# Side-chain swaps in a nanobody against phosphoglycerate mutase

The starting design is a nanobody (VHH) modelled against a phosphoglycerate mutase from Microbacteriaceae.

Target: MTSFTLVRHGETEWNRQGRIQGQTDIPLNDTGRAQAVRAAEALAGSEWHAVVSSGLSRADETASIMAERLGIDGPVAVPGLRERAHGELEGLTVEERRARFEADEAVPGLESREAVVERTLDALGALAADFPASRVLVVTHGGLIGSLVRHLSRDESVWDGRLIPNGSAYELSWDERGPQLVSAAGAPWRETDRAPLAEPRV

Starting binder: QVQLQESGGGLVQAGGSLRLSCAASAAIFRDYTVGWYRQAPGKERAAAAAALVSVSGNAADSVKGRFTISRDNAKNTVYLQMNSLKPEDTAVYYCAAYDFSINLIAYWGQGTQVTVSS

The two are predicted to dock like this:
Amino acid sequence: MTSFTLVRHGETEWNRQGRIQGQTDIPLNDTGRAQAVRAAEALAGSEWHAVVSSGLSRADETASIMAERLGIDGPVAVPGLRERAHGELEGLTVEERRARFEADEAVPGLESREAVVERTLDALGALAADFPASRVLVVTHGGLIGSLVRHLSRDESVWDGRLIPNGSAYELSWDERGPQLVSAAGAPWRETDRAPLAEPRV
Amino acid sequence: QVQLQESGGGLVQAGGSLRLSCAASAAIFRDYTVGWYRQAPGKERAAAAAALVSVSGNAADSVKGRFTISRDNAKNTVYLQMNSLKPEDTAVYYCAAYDFSINLIAYWGQGTQVTVSS
């Protein structure tokens, strides 16, 4: 059995500006680095065996800060854990996206949520094989986490529109049958407390 | 063209009940998280936009135990059941499509007015 804790990277300037990042490599801002410290402090009560990141700089730096604070070597980059590619949406604000594309319009380079789930499960499965009986910290992205959580909840309406804040954590257990959600944003799954909602950036 | 469409708003006496419906396009229902939000009189929608109820029963303190959300996946529809309504629940109610990839509301419905008389 492997325990995964998935953490959304700290804030970047594009987060603050409401710009779609995808696989564009935007670094943390000062707030993002502070968020990484607080995320490590929240997780310090557990023993950690490995730290991985997606390899994008915002995830890698968040993971590096957390690994140092938790006293663990790493991170190790795992490219399969990168954010959903957004193609031509990258760099746009939500308003600019709405002006250029209809919701059901094909967007060149936009990765399907199914493809994100598939590569995420492949990456986590490989990590579970490499780290049996271990607690693994995974620093990754909102689109990946949200797609995975929606997939694992099997459309049973357990996802309630809660935001995935920078620095938030999600727990999974992984056995021979695959992953199961344990908690979301520090709350037991199926009794998820709503985190304070961030105002939508438009 | 029509991404999200609310219905079921209206005038209701305090203590009454109302059920709101949000019909979403197939693309929106498949690719986004559709939820319910409200904007009180005199407030900006963005500042008041908060998910009211989780399916697991977590809700804003002001509506806890009174409002529930449900879904009909076959109809791409999300419902808000509102019980024990109070004058303070008077607001424009919106369904909205949350894009967890960017942590933002990507689409808003046009809204439906709910007015609770004392």
């Amino acid at each position: 059995m492997t325990s995964f804790t998935l953490v959304r990277h700290g804030e970047t300037e594009w987060n603050r500006q409401g710009r779609i990042q995808g696989q564009t490599d935007i670094p943390l801002n000062d707030t993002g680095r502070a968020q990484a410290v607080r995320a490590a402090e929240a997780l310090a009560g557990s023993e950690w065996h490995a730290v991985v990141s997606s390899g994008l700089s915002r995830a890698d730096e968040t993971a590096s800060i957390m690994a140092e604070r938790l006293g663990i070597d790493g991170p190790v980059a795992v490219p399969g854990l990168r954010e959903r590619a957004h193609g031509e949406l990258e760099g746009l604000t939500v308003e600019e996206r709405r002006a250029r594309f209809e919701a059901d319009e094909a967007v060149p380079g936009l990765e399907s949520r199914e493809a994100v789930v598939e590569r995420t499960l492949d990456a986590l499965g490989a990590l579970a094989a490499d780290f049996p009986a271990s607690r693994v910290l995974v620093v990754t992205h909102g689109g990946l986490i949200g797609s995975l959580v929606r997939h694992l909840s099997r459309d049973e309406s357990v996802w309630d529109g809660r935001l995935i804040p920078n620095g938030s954590a999600y727990e999974l257990s992984w056995d021979e049958r695959g992953p199961q959600l344990v908690s979301a944003a520090g709350a037991p799954w199926r009794e998820t407390d709503r985190a304070p909602l961030a105002e939508p950036r438009v | 063209q029509v991404q999200l469409q609310e219905s079921g708003g209206g005038l209701v006496q305090a203590g009454g009940s109302l059920r709101l419906s949000c019909a979403a396009s197939a693309a929106i229902f498949r690719d986004y998280t559709v939820g319910w939000y409200r904007q009180a009189p005199g407030k900006e929608r963005a500042a008041a936009a908060a998910a009211l109820v989780s399916v697991s029963g977590n809700a804003a303190d002001s509506v806890k135990g009174r409002f529930t959300i449900s879904r009909d996946n076959a109809k791409n529809t999300v419902y808000l059941q509102m019980n024990s309504l109070k004058p303070e629940d008077t607001a424009v109610y919106y369904c909205a499509a949350y894009d967890f990839s960017i942590n933002l509301i990507a689409y808003w419905g046009q809204g439906t007015q709910v007015t609770v008389s004392s």

Numbering runs sequentially along each chain, not by an antibody scheme. The binder's CDR1 lies against the target's A103, D104, R113 and R150, and CDR2 meets the target loop around S157–D160. CDR3 spans the target's R97, R98, G146, L163 and I164.

All structures and outcomes here are computed predictions, untested by experiment. Each round alters the template, meaning the best design so far. Residues belong to the binder unless marked as the target's.

## Round 1

Q: In CDR2, A50 grazes the target's L197. In CDR3, Y98 packs against the target's L163 and hydrogen-bonds to its I164 backbone. Is A50→Y + Y98→W bad news for predicted binding?

A: No, neither good nor bad, so the template stays. The pose shifts, with Y50 meeting the target's P200 and W98 its L163 and P196. The added packing may offset the lost hydrogen bond.

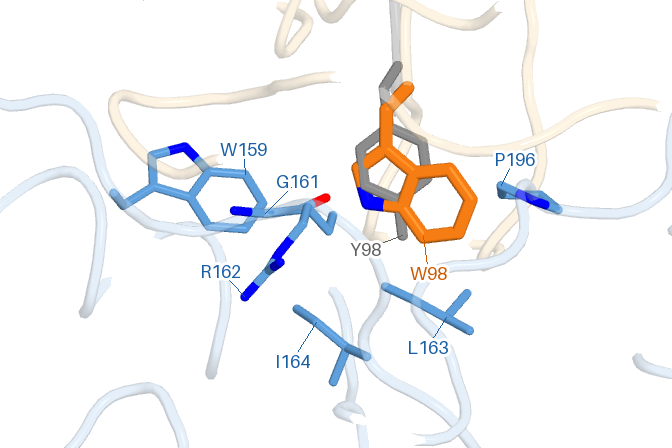
Y98→W near the target's L163, I164 and P196, with the old side chain gray, the new one orange and target residues blue. Throughout, dashed lines are the polar contacts of just the one model drawn; the text counts only contacts that most of the models share.

## Round 2

Q: In CDR3, N103 touches the target's L163 and hydrogen-bonds to its I164 backbone, while Y107 rests on its R98 and A103. True or false: N103→L + Y107→I would boost predicted affinity.

A: False; it falls sharply, and the pair is dropped. No reliable pose emerges. Losing either the amide's hydrogen bond or the ring's broad face could be responsible.

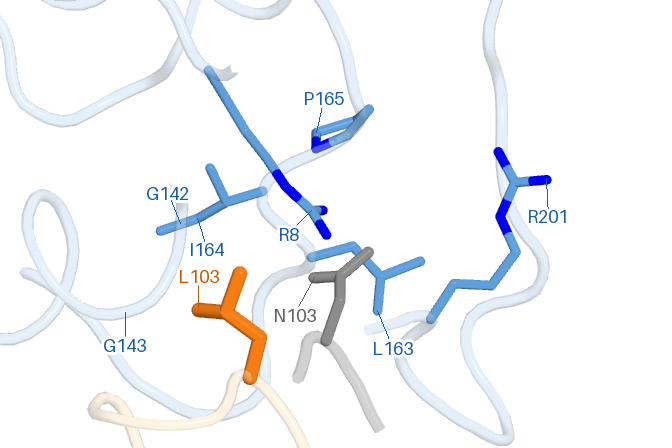
N103→L near the target's L163, I164 and P165.

## Round 3

Q: A51 in CDR2 brushes the target's D160 and L197, and D99 in CDR3 forms salt bridges with its R97 and R113. Where does A51→M + D99→G stand against the template in predicted binding?

A: Far behind, so it is discarded. The model cannot place the binder with confidence. Removing an acid from between two arginines is a plausible cause, though methionine's bulk may contribute.

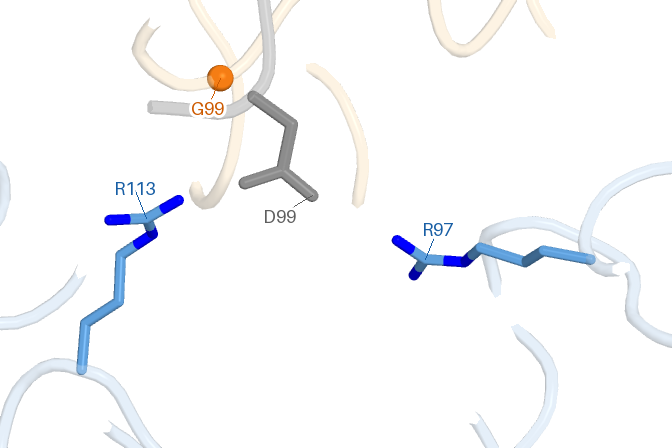
D99→G near the target's R97 and R113.

## Round 4

Q: R30 in CDR1 hydrogen-bonds through its backbone to the target's R150. Would R30→L count as affinity-maturing?

A: No, predicted affinity stays flat and the template stands. L30 keeps the bond despite a shifted pose, probably because a backbone contact depends little on the side chain.

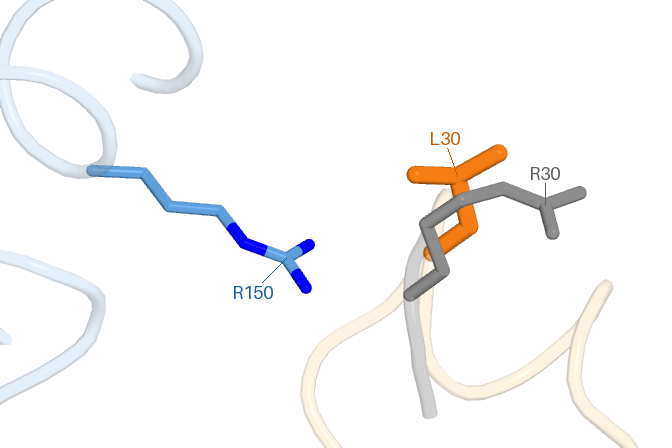
R30→L beside the target's R150.

## Round 5

Q: Y32 in CDR1 hydrogen-bonds to the target's R97 and, through its backbone, to the target's R150. What is the net effect of Y32→M on predicted binding?

A: Essentially none, so Y32 stays. The pose moves and M32 only skims the target's R97. I28 and F29 lose contacts, while F100 gains packing on the target's R150. The tyrosine's bonds seem dispensable here.

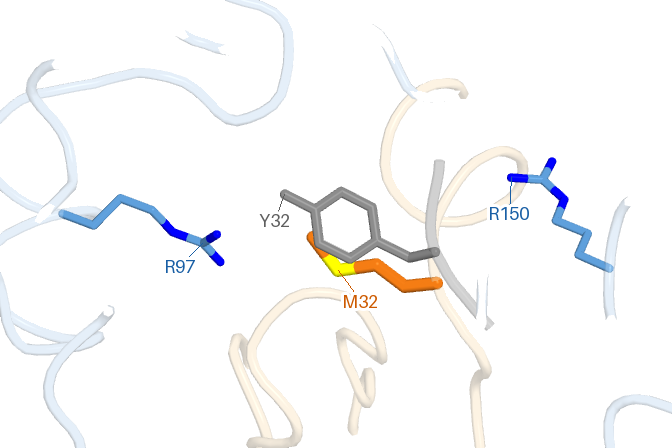
Y32→M near the target's R97 and R150.

## Round 6

Q: S56 in CDR2 has no stable contact, and Y98 holds the target's L163 and I164. Before S56→N + Y98→F goes on the order sheet, is it expected to hurt binding?

A: No, it is essentially neutral, and the template is unchanged. In a shifted pose, N56 grazes the target's D160 and R194, and F98 packs on its G161. As in round 1, another aromatic ring seems able to stand in for tyrosine.

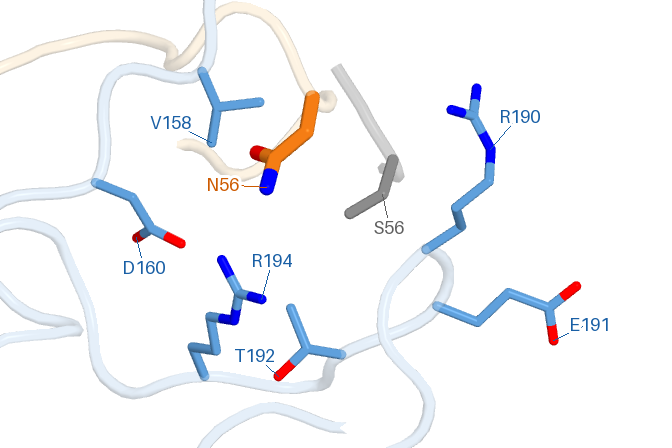
S56→N near the target's V158, D160 and R194.

## Round 7

Q: N58 in CDR2 makes no lasting contact, while F100 in CDR3 packs against the target's R113, G146, W159 and I164. Is N58→Y + F100→S bad news for predicted binding?

A: No, it is good news, and this becomes the template. Y58 lies on the target's P188 and E191, S100 hydrogen-bonds to its G142 backbone, and L104 gains its P196. A small polar residue may suit the exposed backbone there, but the credit cannot be divided between the swaps.

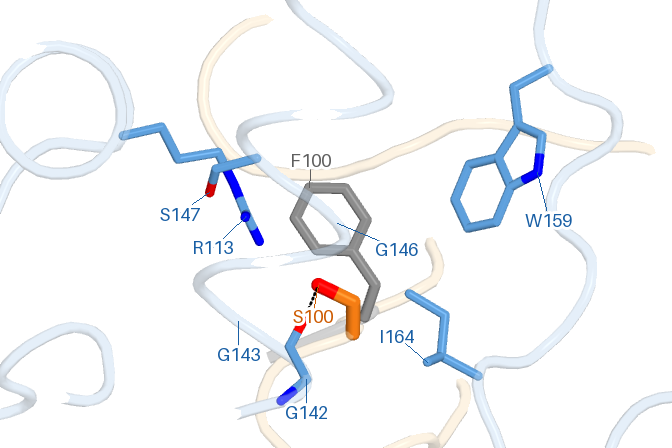
F100→S near the target's G142, G146, W159 and I164.

## Round 8

Q: Y32 hydrogen-bonds to the target's R97, and Y98 still engages its L163 and I164. True or false: Y32→R + Y98→W would raise predicted affinity.

A: False; it drops steeply, and both swaps are rejected. No trustworthy pose is found. Methionine at 32 and tryptophan at 98 are tolerated on the earlier template, so repulsion between R32 and the target's R97 is a reasonable but unproven suspect.

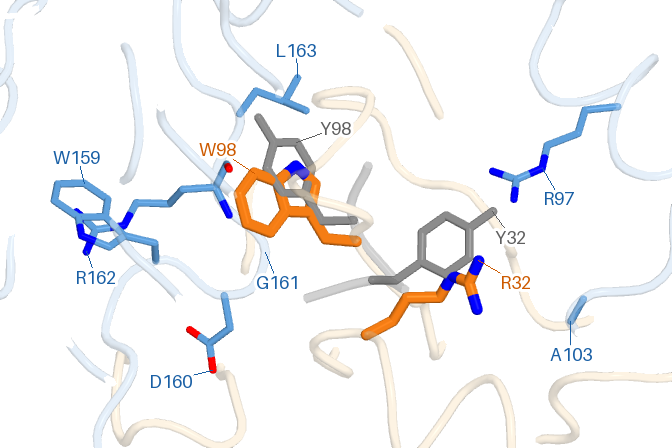
Y32→R + Y98→W near the target's R97, W159 and L163.

## Round 9

Q: D31 in CDR1 makes a backbone hydrogen bond to the target's R113. Where does D31→E stand relative to the template in modelled binding?

A: Ahead, and it is carried forward. E31 keeps that bond and adds a salt bridge with the target's R84. The extra methylene probably positions the acid better among these arginines.

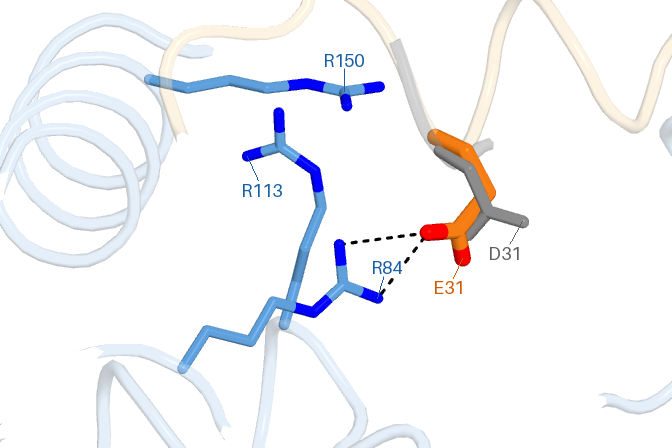
D31→E near the target's R84, R113 and R150.

## Round 10

Q: S56 now lightly touches the target's D160 and R162. Would S56→G be considered affinity-maturing?

A: Yes, predicted affinity improves, and G56 joins the template. Glycine itself only brushes the target's V158 and G161. The pose shifts, however, bringing L52 and V55 onto the target's L163 and A27 onto its A103. Extra room or flexibility may let CDR2 settle.

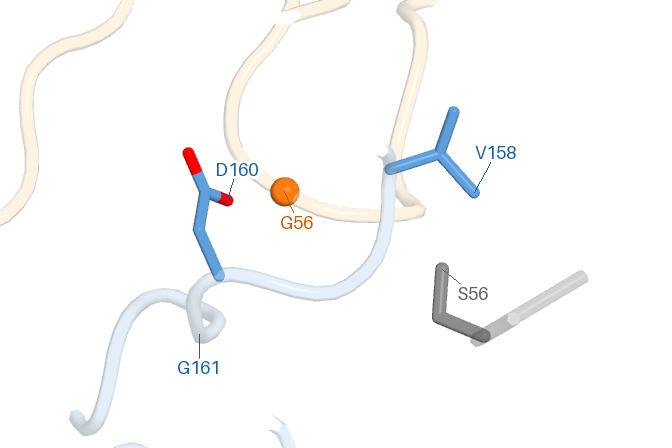
S56→G near the target's V158, D160 and G161, with the old binder laid onto the new pose.

## Round 11

Q: E31 now forms salt bridges with the target's R84 and R113. Y98 packs on the target's L163 and P196 and bonds to its I164 backbone. What is the net predicted effect of E31→D + Y98→L?

A: A large loss in binding, so the template stays. D31 keeps only the bridge to the target's R84. L98 touches the target's G161 and L163, but L52 and V55 leave that leucine. Either shortened side chain could be at fault.

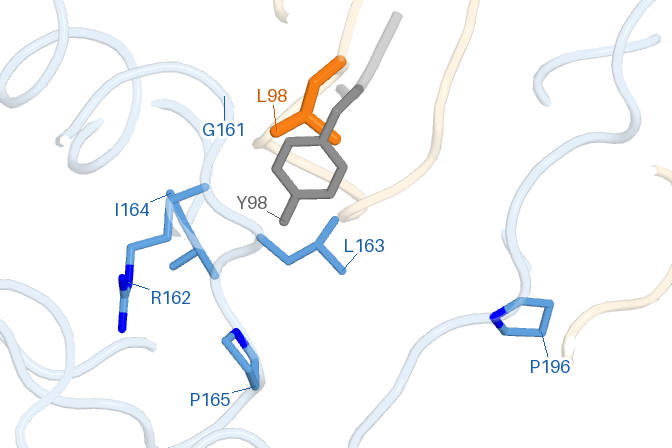
Y98→L near the target's G161, L163, I164 and P196.

## Round 12

Q: Y98 retains its contacts with the target's L163, I164 and P196. Before Y98→L alone is ordered, is it expected to hurt binding?

A: Yes, badly, and it is rejected. L98 reaches only the target's L163, which L52 and V55 again release. N103 picks up a bond to the target's I164 backbone without rescuing the design. Since W and F are tolerated in rounds 1 and 6, the ring probably matters more than the hydroxyl.

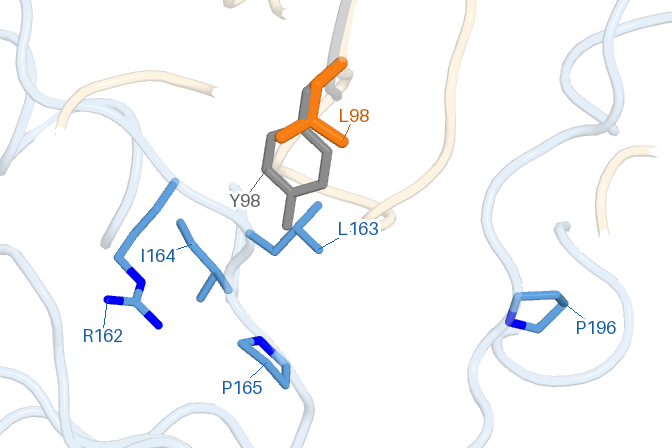
Y98→L near the target's L163, I164 and P196.

## Round 13

Q: Y98 spans the target's L163, I164 and P196, and N103 now rests on its P165. Is Y98→I + N103→L bad news for predicted binding?

A: Yes, very bad news, and neither swap is kept. Both new residues touch the target's L163, but the pose shifts and A27, Y37 and L52 lose packing. This fits a need for a ring at 98, although N103→L is also part of round 2's loss.

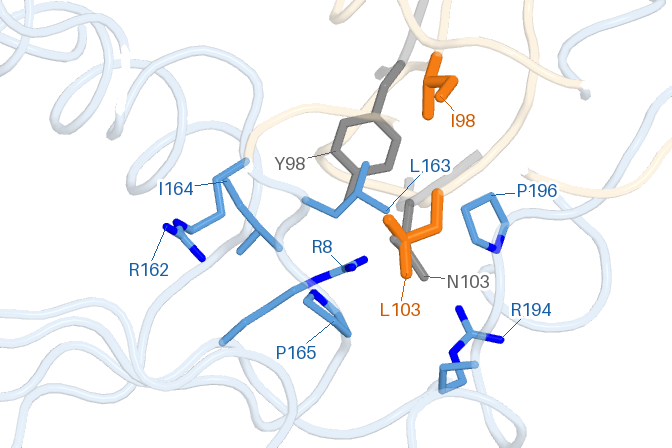
Y98→I + N103→L near the target's L163, I164, P165 and P196.

## Round 14

Q: Y107 packs against the target's R98 and A103. True or false: Y107→R would boost predicted affinity.

A: False; it goes down, and Y107 stays. R107 forms a salt bridge with the target's E102, but the pose moves and A27 and L52 lose their packing. An exposed ion pair apparently cannot replace the ring's flat contact.

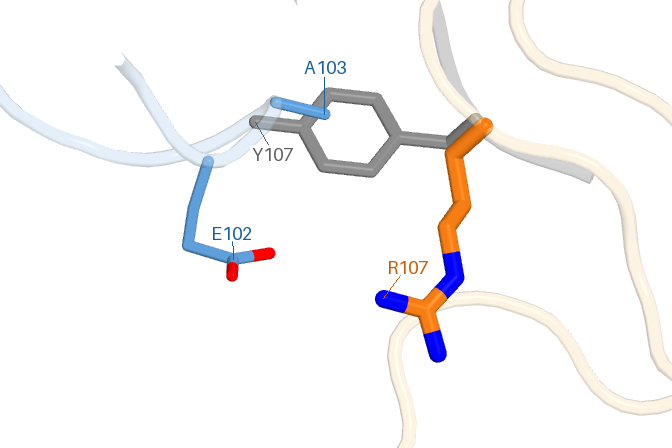
Y107→R near the target's E102 and A103, with the old binder laid onto the new pose.

## Round 15

Q: L104 in CDR3 sits against the target's G18, V94 and L197. Where does L104→F stand against the template in predicted binding?

A: Far behind, and it is discarded. F104 keeps the target's G18 and V94 but trades its L197 for P196. Y98 loses that proline, and S101 loses a hydrogen bond to the target's H86. The larger ring may crowd its neighbours.

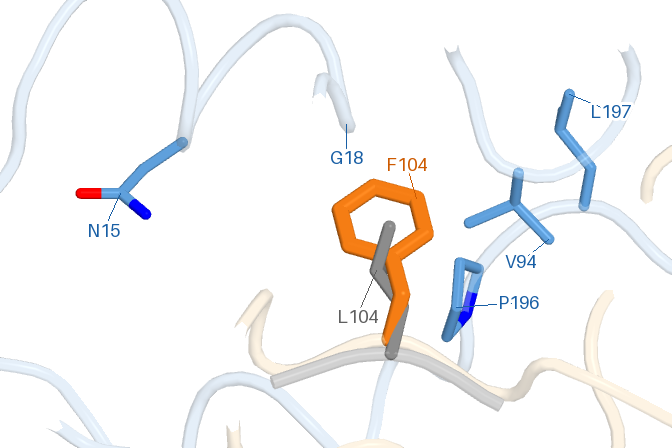
L104→F near the target's G18, V94, P196 and L197.

## Round 16

Q: Y58 now only skims the target's R162 and D193. S100 bonds to the target's G142 backbone and touches its I164. Would Y58→G + S100→L count as affinity-maturing?

A: No, it greatly erodes predicted affinity, and the template stands. The pose shifts, G58 has no stable contact, and L100 packs on the target's G146 and I164 without the hydrogen bond. Serine may suit this spot better than a hydrophobic residue, but position 58 again changes alongside it.

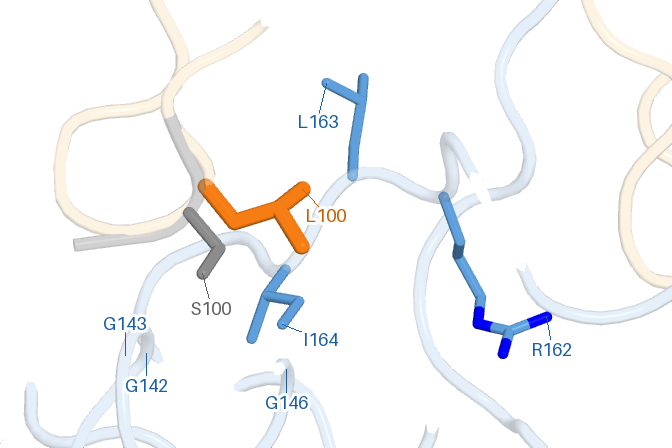
S100→L near the target's G142, G146 and I164.

## The final design

The best design comes from round 10 and carries D31→E + S56→G + N58→Y + F100→S. Its predicted binding is far better than the start's, with moderate confidence in the modelled interface.

Final binder: QVQLQESGGGLVQAGGSLRLSCAASAAIFREYTVGWYRQAPGKERAAAAAALVSVGGYAADSVKGRFTISRDNAKNTVYLQMNSLKPEDTAVYYCAAYDSSINLIAYWGQGTQVTVSS

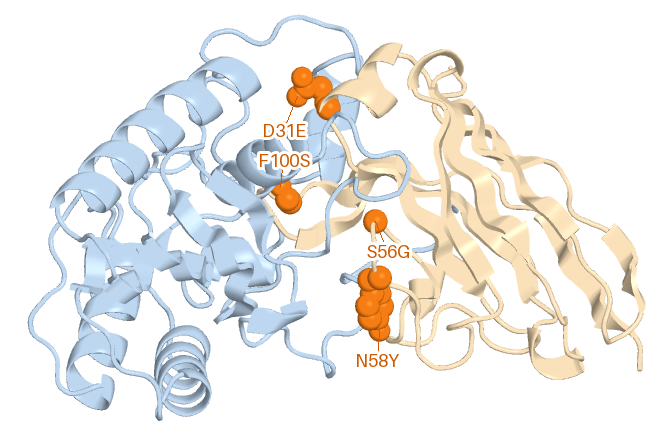
The whole final complex, with the target pale blue, the binder pale orange and side chains that differ from the start as orange spheres.

## What this target wants

The predictions favor an aromatic residue at binder position 98, against the target's L163 and P196. They also favor glycine at 56, which accompanies L52 and V55 packing on that same target leucine. Every later variant loses the L52 contact and fares worse.

On the arginine-rich side, they favor glutamate at 31, facing the target's R84 and R113. In CDR3, they prefer leucine at 104 against the target's V94 and tyrosine at 107 against its R98 and A103. Serine at 100, by the target's G142 backbone, is supported only together with Y58. Position 30 accepts leucine and position 32 methionine, at least in the starting design.

The swaps to avoid are leucine at 98, phenylalanine at 104 and arginine at 107. Isoleucine at 98 or 107, arginine at 32, leucine at 103 and glycine at 99 are also suspect, though each is seen only in paired swaps. Throughout, the predictions favor side chains that preserve the surrounding packing over those that add one contact at its expense.